Biochemist: The target is a helicase associated domain-containing protein from Streptomyces erythrochromogenes, possibly just one domain of it.

Target sequence: MNGRKRHLPRPPGETPAERRAALWDRNLGIAARYAAEHGHLHVPTGCIAEGLRLDAWLYRQRRAWRNGQLTPRQQAALTELGVAVEAPSASMQVPAAGDPG

Starting nanobody: QVQLVESGGSLVQPGGSLRLSCAASGRTVSSGTFGWFRQAPGKEREFVAAIISIGDRTNYADSAKGRFTLSRDNTKNTVYLQMNSLKPDDTAVYYCAAMRRLVNFRDEESYDYWGQGTQVTVSS

Predicted starting complex, target first:
């Protein structure tokens, strides 16, 4: 145990799947707050919102969507925020995550 | 076909209150982004308030903060703008607008659907 570092214990009884779903919902909340604050979800490369690389998270959601890895609920939520899987068009493509590596 | 119909515009005295309604028809808009804009005589149409579906989060123009409250009733497919402490400067035609997915709710060009407007007049 690393003492007083920011290692918080898990809620009792939470499964790994429940934790992953909760983290996904938390990140969706960060995206929604960003959108409500700025009026849009055109996140600049490298953007960190509330500790989340929001640009990278959005990129990963588009990839997960294309790979059939999102539930219908997750797809609907992202669609509401303007995050959609698009046929590629260079001028309309959502920017990649902030790690352009 | 989506239609938005505003109602509730009226003549009121300064300090008064009004509630505007924006009823959607033609399809359900239980999701999506709704915005209110207003246009005073001789001025450009300006953003007033918006609500996004995720968490029903709202944003207000500075002129509206603390006085106006935007809410959504998904069972009636209706959005409400409660306007309190009205001032003569609030005199305008108020427009409801909607977009199916968020682009930029402050940008009137991002909205797909517009109502015809309802007149609010604040005069002593």
């Amino acid at each position: 145990m690393n003492g007083r570092k920011r290692h918080l214990p898990r809620p009792p009884g939470e499964t790994p799947a429940e934790r992953r779903a909760a983290l996904w919902d938390r990140n969706l909340g960060i995206a929604a707050r960003y959108a409500a604050e700025h009026g849009h979800l055109h996140v600049p490369t490298g953007c960190i919102a509330e500790g989340l690389r929001l640009d990278a998270w959005l990129y990963r959601q588009r990839r997960a969507w294309r790979n059939g890895q999102l539930t219908p609920r997750q797809q609907a939520a992202l669609t509401e925020l303007g995050v959609a899987v698009e046929a590629p068009s260079a001028s309309m493509q959502v920017p990649a995550a902030g790690d352009p590596g | 076909q989506v239609q938005l119909v505003e109602s509730g515009g009226s003549l009121v005295q300064p300090g008064g209150s009004l509630r505007l309604s924006c009823a959607a028809s033609g399809r359900t808009v239980s999701s999506g982004t709704f915005g209110w804009f207003r246009q005073a005589p001789g001025k450009e149409r300006e953003f007033v308030a918006a609500i996004i579906s995720i968490g029903d989060r709202t944003n207000y123009a500075d002129s509206a903060k603390g006085r106006f409250t935007l809410s959504r009733d998904n069972t009636k497919n209706t959005v409400y703008l409660q306007m309190n402490s009205l001032k003569p400067d609030d005199t305008a035609v108020y427009y409801c607008a909607a977009m199916r997915r968020l682009v930029n709710f402050r940008d009137e060009e991002s909205y797909d659907y517009w109502g015809q407007g309802t007149q609010v007049t604040v005069s002593s």

Where is the site?

Structural biologist: It spans two helical stretches of the target, Leu28 to His38 and Ala77 to Leu81, plus the loop residues Gly39, His40, Leu41 and Gly82. Numbering is sequential along each chain. All structures and binding outcomes here are computed, not measured.

Biochemist: The starting nanobody is our working design. Where does its Arg101Asn variant land?

Structural biologist: Far below it in predicted binding. Arg101, in CDR3, rests against the target's Gly82. With the shorter, neutral asparagine, no reliable pose emerges, leaving the cause unclear.

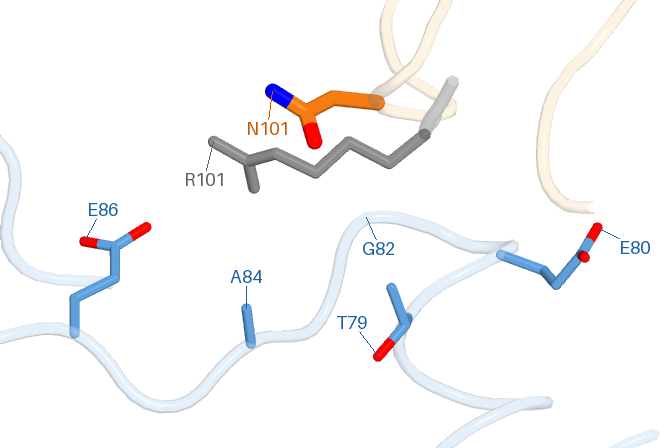
Arg101Asn overlaid on the earlier pose near Thr79, Glu80 and Gly82, with the old side chain gray, the new one orange and target residues blue. The close-ups each come from a single predicted structure, whose polar contacts are dashed; some don't hold up in repeat predictions, and the text doesn't count them.

Biochemist: How would Phe105Tyr change engagement with the target?

Structural biologist: It weakens predicted engagement sharply. This CDR3 phenylalanine lies against the target's Ala36 and Gly39, with a backbone hydrogen bond to Gly39. Tyrosine keeps all that and adds a hydrogen bond to Ala36's backbone, so the contacts don't explain the drop.

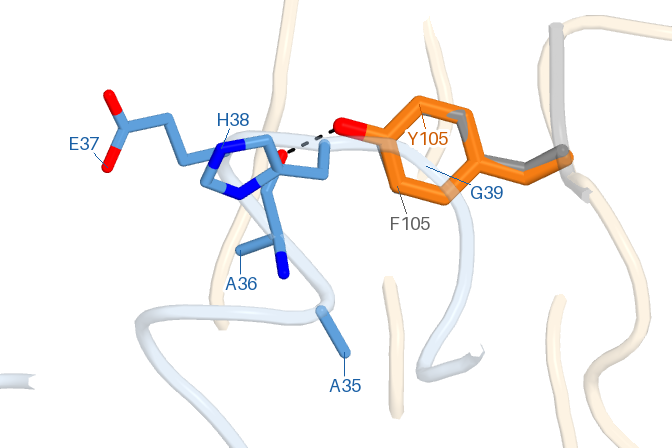
Phe105Tyr beside the target's Ala36 and Gly39.

Biochemist: What does Val103Leu do to binding?

Structural biologist: It erodes modelled binding badly. Val103 in CDR3 only grazes the target from Gly39 to His42, and leucine does much the same, missing Leu41. Perhaps valine's branching near the backbone helps shape the loop.

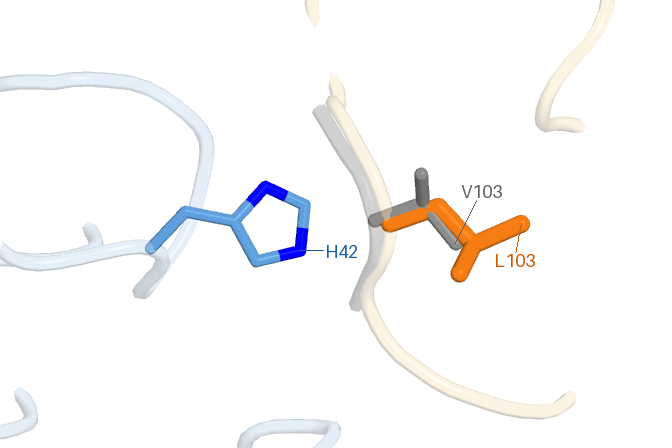
Val103Leu near the target's His42.

Biochemist: Does Ile54Leu + Phe105Asn improve binding?

Structural biologist: No, predicted binding declines steeply. Ile54 in CDR2 nestles among the target's Leu28, Ala32, Ala77, Glu80 and Leu81, a mostly hydrophobic patch. The variant reshapes that side chain and makes 105 polar. It finds no dependable pose, and either substitution could be responsible.

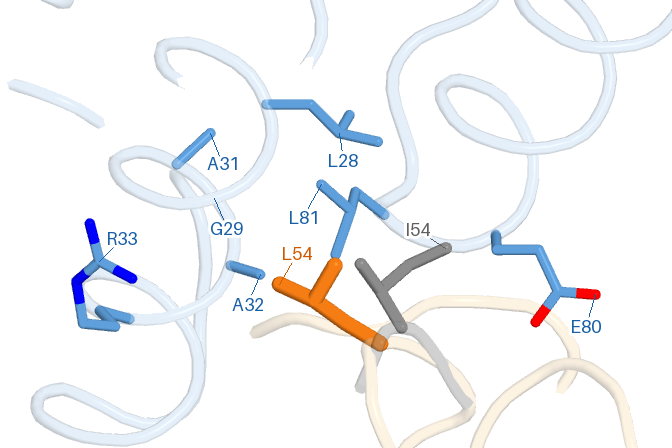
Ile54Leu overlaid on the earlier pose near the target's Leu28, Ala32, Glu80 and Leu81.

Biochemist: Would Asn104Asp be preferred over the working design?

Structural biologist: No, neither is predicted to bind better. This CDR3 residue leans on the target's His40 either way, suggesting that a similar shape suffices despite the added charge.

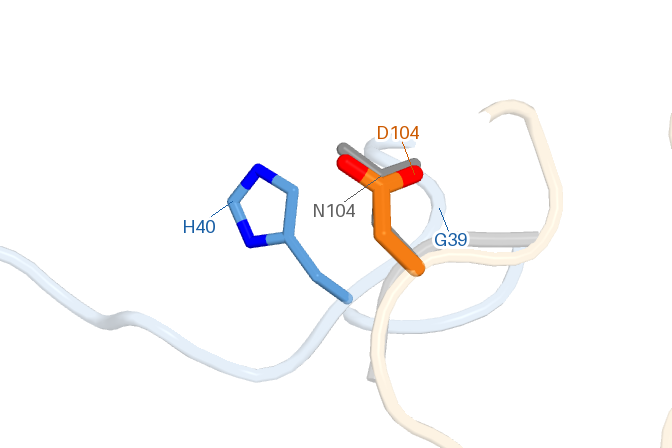
Asn104Asp beside the target's Gly39 and His40.

Biochemist: Is binding lower or higher after Arg101Asn + Phe105His?

Structural biologist: Much lower in the prediction. The starting contacts with the target's Gly82, Ala36 and Gly39 give way to an uncertain pose. Arg101Asn does that alone, so we learn little about histidine.

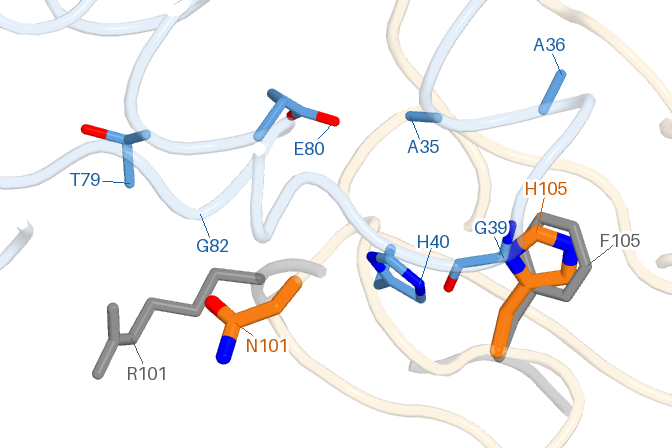
Arg101Asn + Phe105His overlaid on the earlier pose near the target's Ala36, Gly39 and Gly82.

Biochemist: Where does Asn59Ile land?

Structural biologist: Far below the working design, as modelled. Asn59 in CDR2 hydrogen-bonds to the backbone of the target's Ala36. Isoleucine's side chain cannot, which may be why no convincing pose forms.

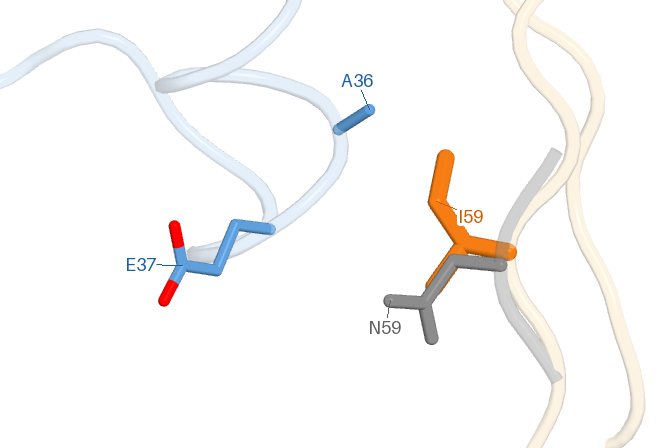
Asn59Ile overlaid on the earlier pose near the target's Ala36 and Glu37.

Biochemist: How would Phe105Leu affect engagement?

Structural biologist: It leaves predicted engagement about unchanged. Leucine preserves the packing against the target's Ala36 and Gly39 and the backbone bond, although the binder's Ile54 loses touch with Glu80, and Asn104 with His40. An aromatic ring seems unnecessary here.

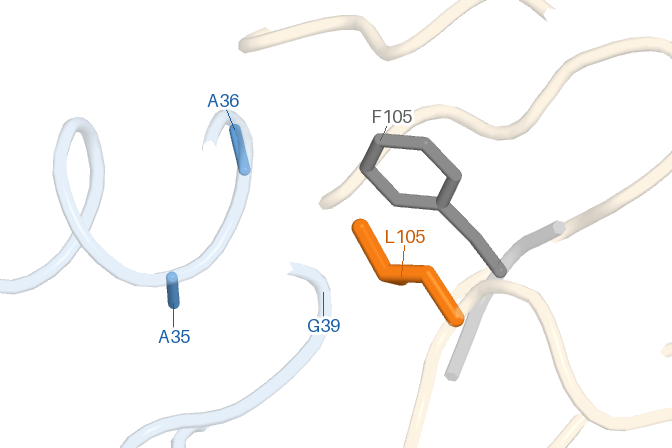
Phe105Leu beside the target's Ala35, Ala36 and Gly39.

Biochemist: What does Arg101Leu do?

Structural biologist: It severely erodes computed binding. Like asparagine, leucine yields no trustworthy pose. Arginine's modest contact with the target's Gly82 hardly accounts for such sensitivity.

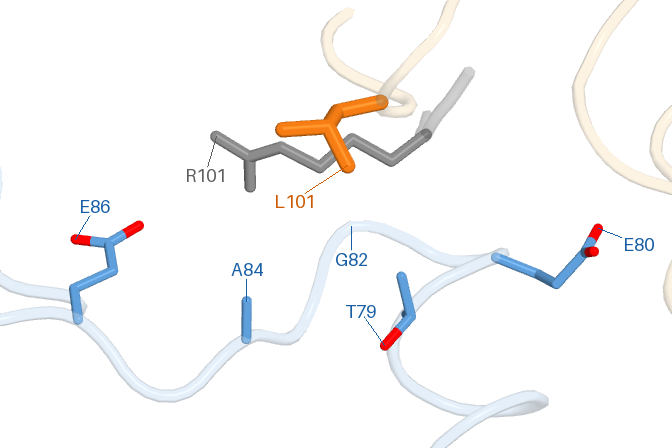
Arg101Leu overlaid on the earlier pose near the target's Thr79, Glu80 and Gly82.

Biochemist: Does Phe34Thr improve binding?

Structural biologist: Yes, predicted binding improves, and this becomes the working design. Neither side chain at this CDR1 position touches the target consistently, and the binder's Gly32 even loses its backbone hydrogen bond to Glu80. The benefit is presumably indirect, perhaps through how the loops settle.

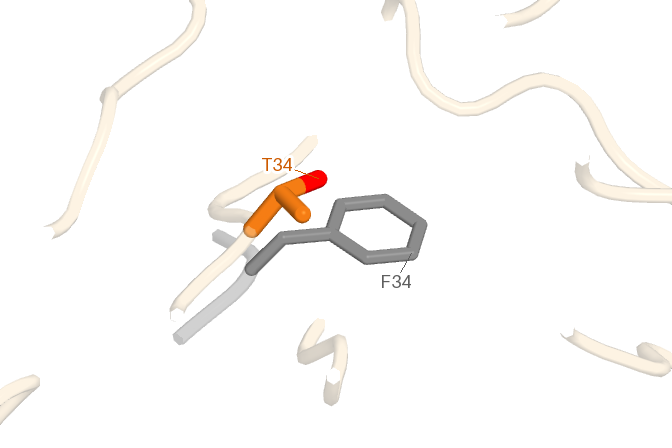
Phe34Thr, with no target residue close enough to be drawn.

Biochemist: Would Phe105Ile + Arg106Phe be preferred?

Structural biologist: Yes, it is expected to bind better, and both substitutions carry forward. Ile105 keeps its packing and backbone bond with the target's Gly39 but leaves Ala36. Next along CDR3, Arg106 hydrogen-bonds to the backbone of Glu37 and His38, whereas phenylalanine lies against His38 and Gly39. The binder's Ile52 shifts from Ala32 to Ala35 and Ala36, and Asn104 leaves His40. Nonpolar packing may suit this surface, but we cannot divide the credit.

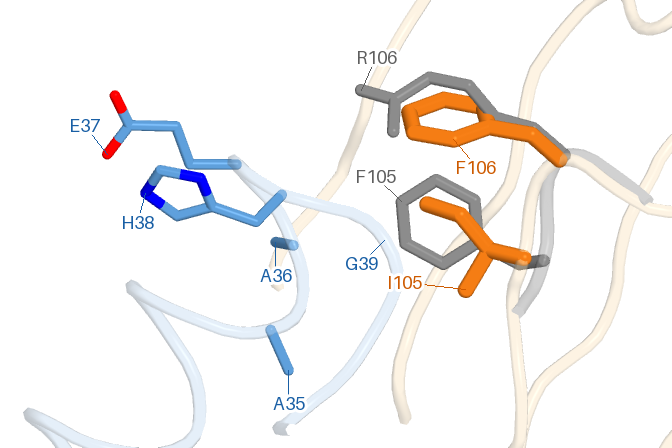
Phe105Ile + Arg106Phe along the target's Ala35 to Gly39.

Biochemist: Is binding lower or higher after Ile54Phe + Arg101Met?

Structural biologist: Far lower, as computed. Of isoleucine's hydrophobic patch on the target, Phe54 retains only Ala32, while methionine keeps Arg101's current contact, Thr79. The binder's Leu102 loses His40, and Asn59 gains a hydrogen bond to Glu37's backbone. The ring probably fits poorly, though methionine may contribute.

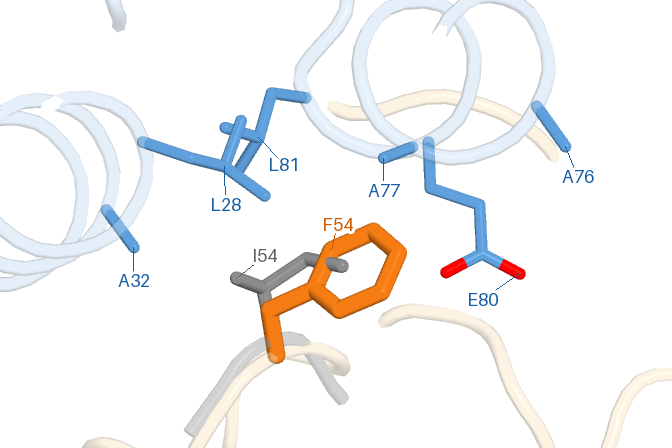
Ile54Phe near the target's Leu28, Ala32, Ala77 and Leu81.

Biochemist: Where does Arg101Val land?

Structural biologist: On par with the working design in the prediction, so arginine stays. Valine merely brushes the target's Thr79, Glu80 and Gly82, while the binder's Gly32 regains its bond to Glu80. Positive charge thus seems dispensable here. The contrast with asparagine and leucine could reflect valine's shape or the changed background.

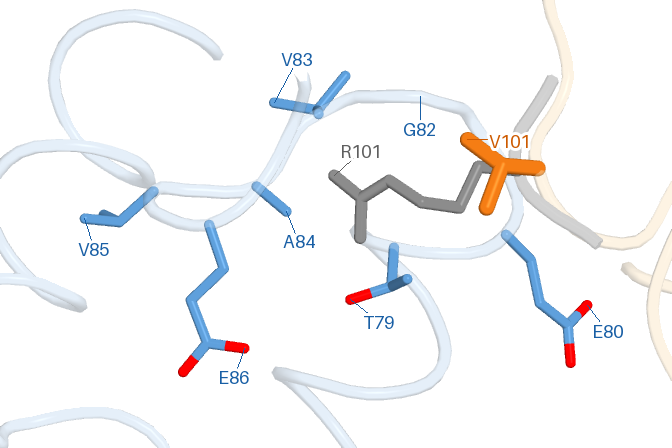
Arg101Val near the target's Thr79, Glu80 and Gly82.

Biochemist: How would Gly32Arg change engagement?

Structural biologist: It weakens modelled engagement. Gly32 in CDR1 skims the target's Glu80, but arginine forms no salt bridge or other lasting contact. The binder's Ile52 loses Ala35, Phe106 loses His38, and Arg101 moves from Thr79 to Gly82. Replacing flexible glycine may disturb the neighboring loops.

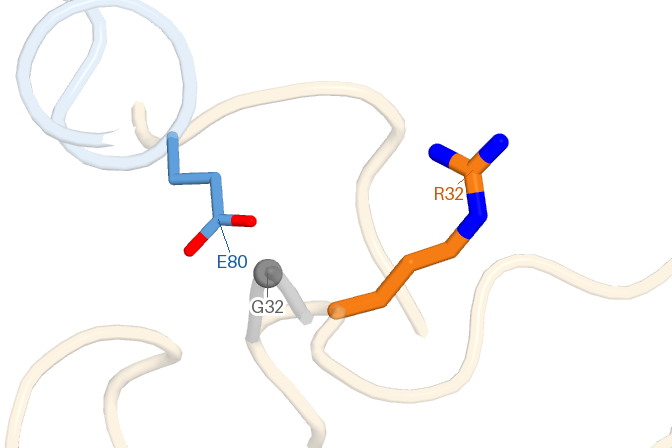
Gly32Arg near the target's Glu80.

Biochemist: What does Arg57Val + Phe106Tyr do?

Structural biologist: It leaves predicted binding about as is, and neither is kept. Arg57 in CDR2 touches the target's Ala32 and Arg33, putting like charges together. Valine removes that pairing and contacts Arg33 and Ala36. Tyr106 keeps Gly39 but trades His38 for a hydrogen bond to Glu37's backbone. The binder's Gly32 bonds to Glu80, and Asn59 gains packing against Ala36. Gains and losses may cancel.

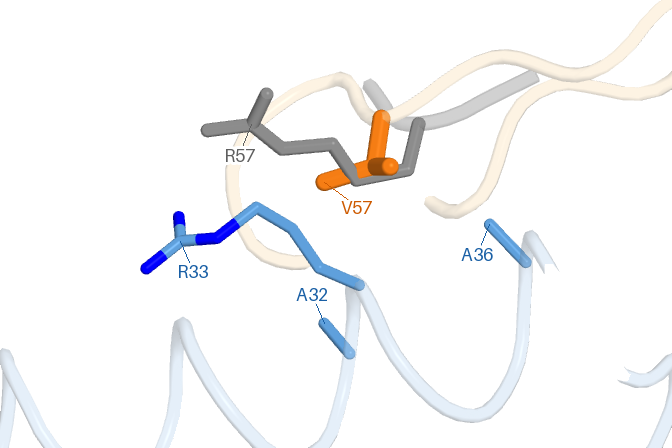
Arg57Val beside the target's Ala32, Arg33 and Ala36.

Biochemist: Does Arg57Pro improve binding?

Structural biologist: Yes, computed binding improves, giving a new working design. Proline sits against the target's Ala32, Arg33 and Ala36 without arginine's repulsive charge. Since the valine variant also removes that charge, proline's fit or stiffness may matter too, although Tyr106 clouds the comparison.

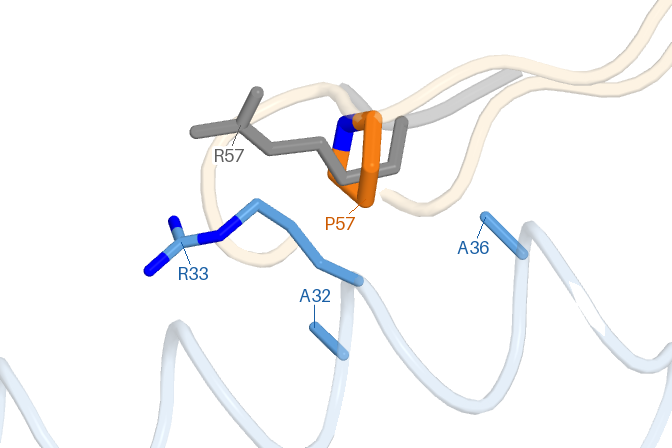
Arg57Pro beside the target's Ala32, Arg33 and Ala36.

Biochemist: Would Ile52Phe + Ile105Pro be preferred?

Structural biologist: No, the working design is predicted to bind far better. Its Ile52, in CDR2, meets the target's Ala35 and Ala36, while Ile105 now touches Ala36 as well as Gly39. The variant has no settled pose. Phenylalanine might crowd the helix, or proline, lacking an amide hydrogen, might disrupt the backbone pairing with Gly39.

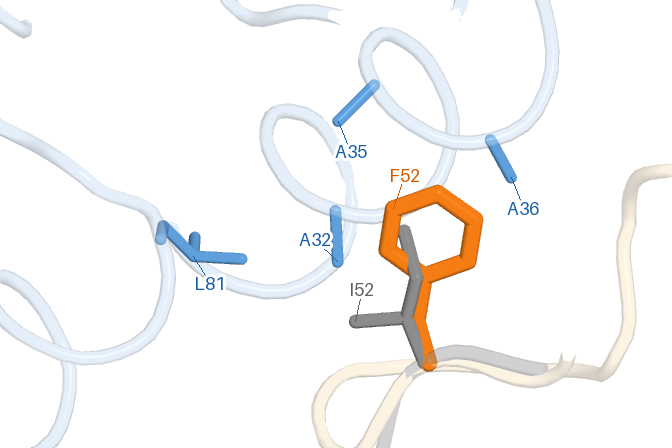
Ile52Phe overlaid on the earlier pose near the target's Ala32, Ala35 and Ala36.

Biochemist: Is binding lower or higher after Ile105Phe?

Structural biologist: Essentially the same in the model, so isoleucine stays. Phenylalanine keeps the target's Ala36 and Gly39 and the backbone bond, though the binder's Leu102 loses Ala35. This reversal suggests that Arg106Phe supplies the earlier pair's gain.

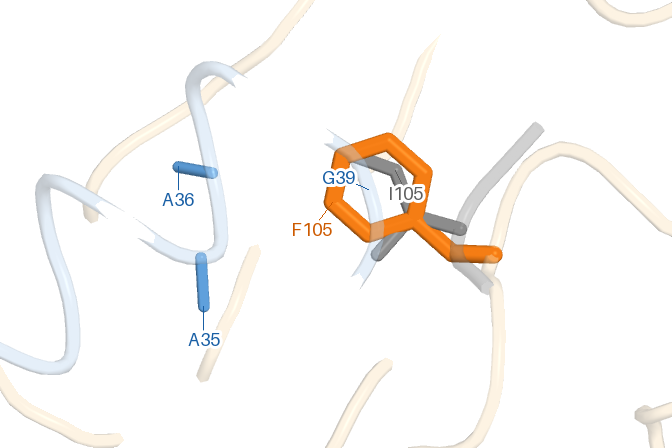
Ile105Phe beside the target's Ala35, Ala36 and Gly39.

Biochemist: Where does Leu102Arg land?

Structural biologist: Far below the working design in predicted binding. Leu102 in CDR3 tucks against the target's Ala35, His40 and Leu81, with a backbone hydrogen bond to Glu80. Arginine gives no credible pose, plausibly because a long, charged side chain suits this largely nonpolar spot poorly.

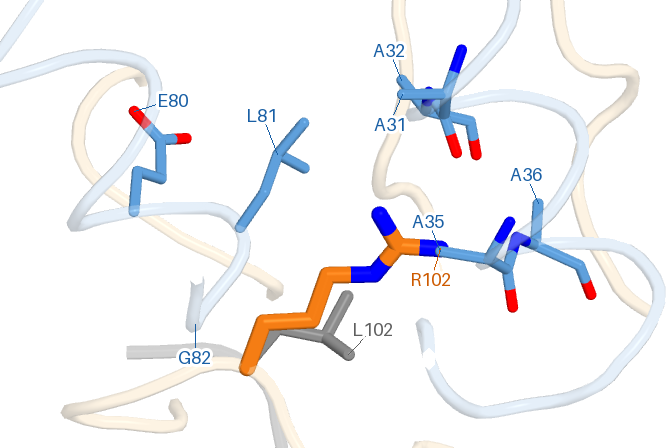
Leu102Arg overlaid on the earlier pose near the target's Ala35, Glu80 and Leu81.

Biochemist: Which design is best overall?

Structural biologist: The one carrying Phe34Thr + Arg57Pro + Phe105Ile + Arg106Phe. It has a confidently modelled interface and is predicted to bind far better than the start.

Final nanobody: QVQLVESGGSLVQPGGSLRLSCAASGRTVSSGTTGWFRQAPGKEREFVAAIISIGDPTNYADSAKGRFTLSRDNTKNTVYLQMNSLKPDDTAVYYCAAMRRLVNIFDEESYDYWGQGTQVTVSS

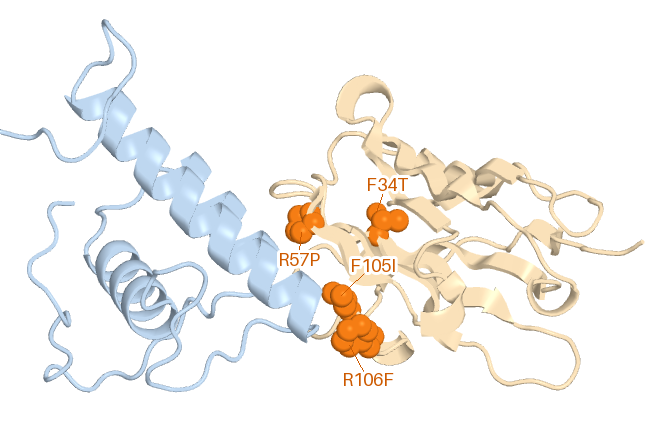
The whole final complex, with the target pale blue, the binder pale orange and side chains that differ from the start as orange spheres.

Biochemist: So what does this target want from a binder?

Structural biologist: The predictions favor nonpolar packing secured by hydrogen bonds. The binder's Ile52, Ile54 and Leu102 cover the target's alanines and leucines. Pro57 suits the helix beside Arg33, and Phe106 lies against His38 and Gly39. Position 105 accepts phenylalanine, leucine or isoleucine. Polar side chains supply bonds from Ser53 to the target's Glu80 and from Asn59 to Ala36's backbone, while the backbones of 102 and 105 pair with Glu80 and Gly39. At the binder's margins, the models favor Gly32, Thr34, Val103, and arginine or valine at 101.

They disfavor arginine at 32 or 102, isoleucine at 59, asparagine or leucine at 101, leucine at 103 and tyrosine at 105. Aromatic rings at 52 or 54, leucine at 54, and asparagine, histidine or proline at 105 also look risky, though that evidence comes only from paired substitutions.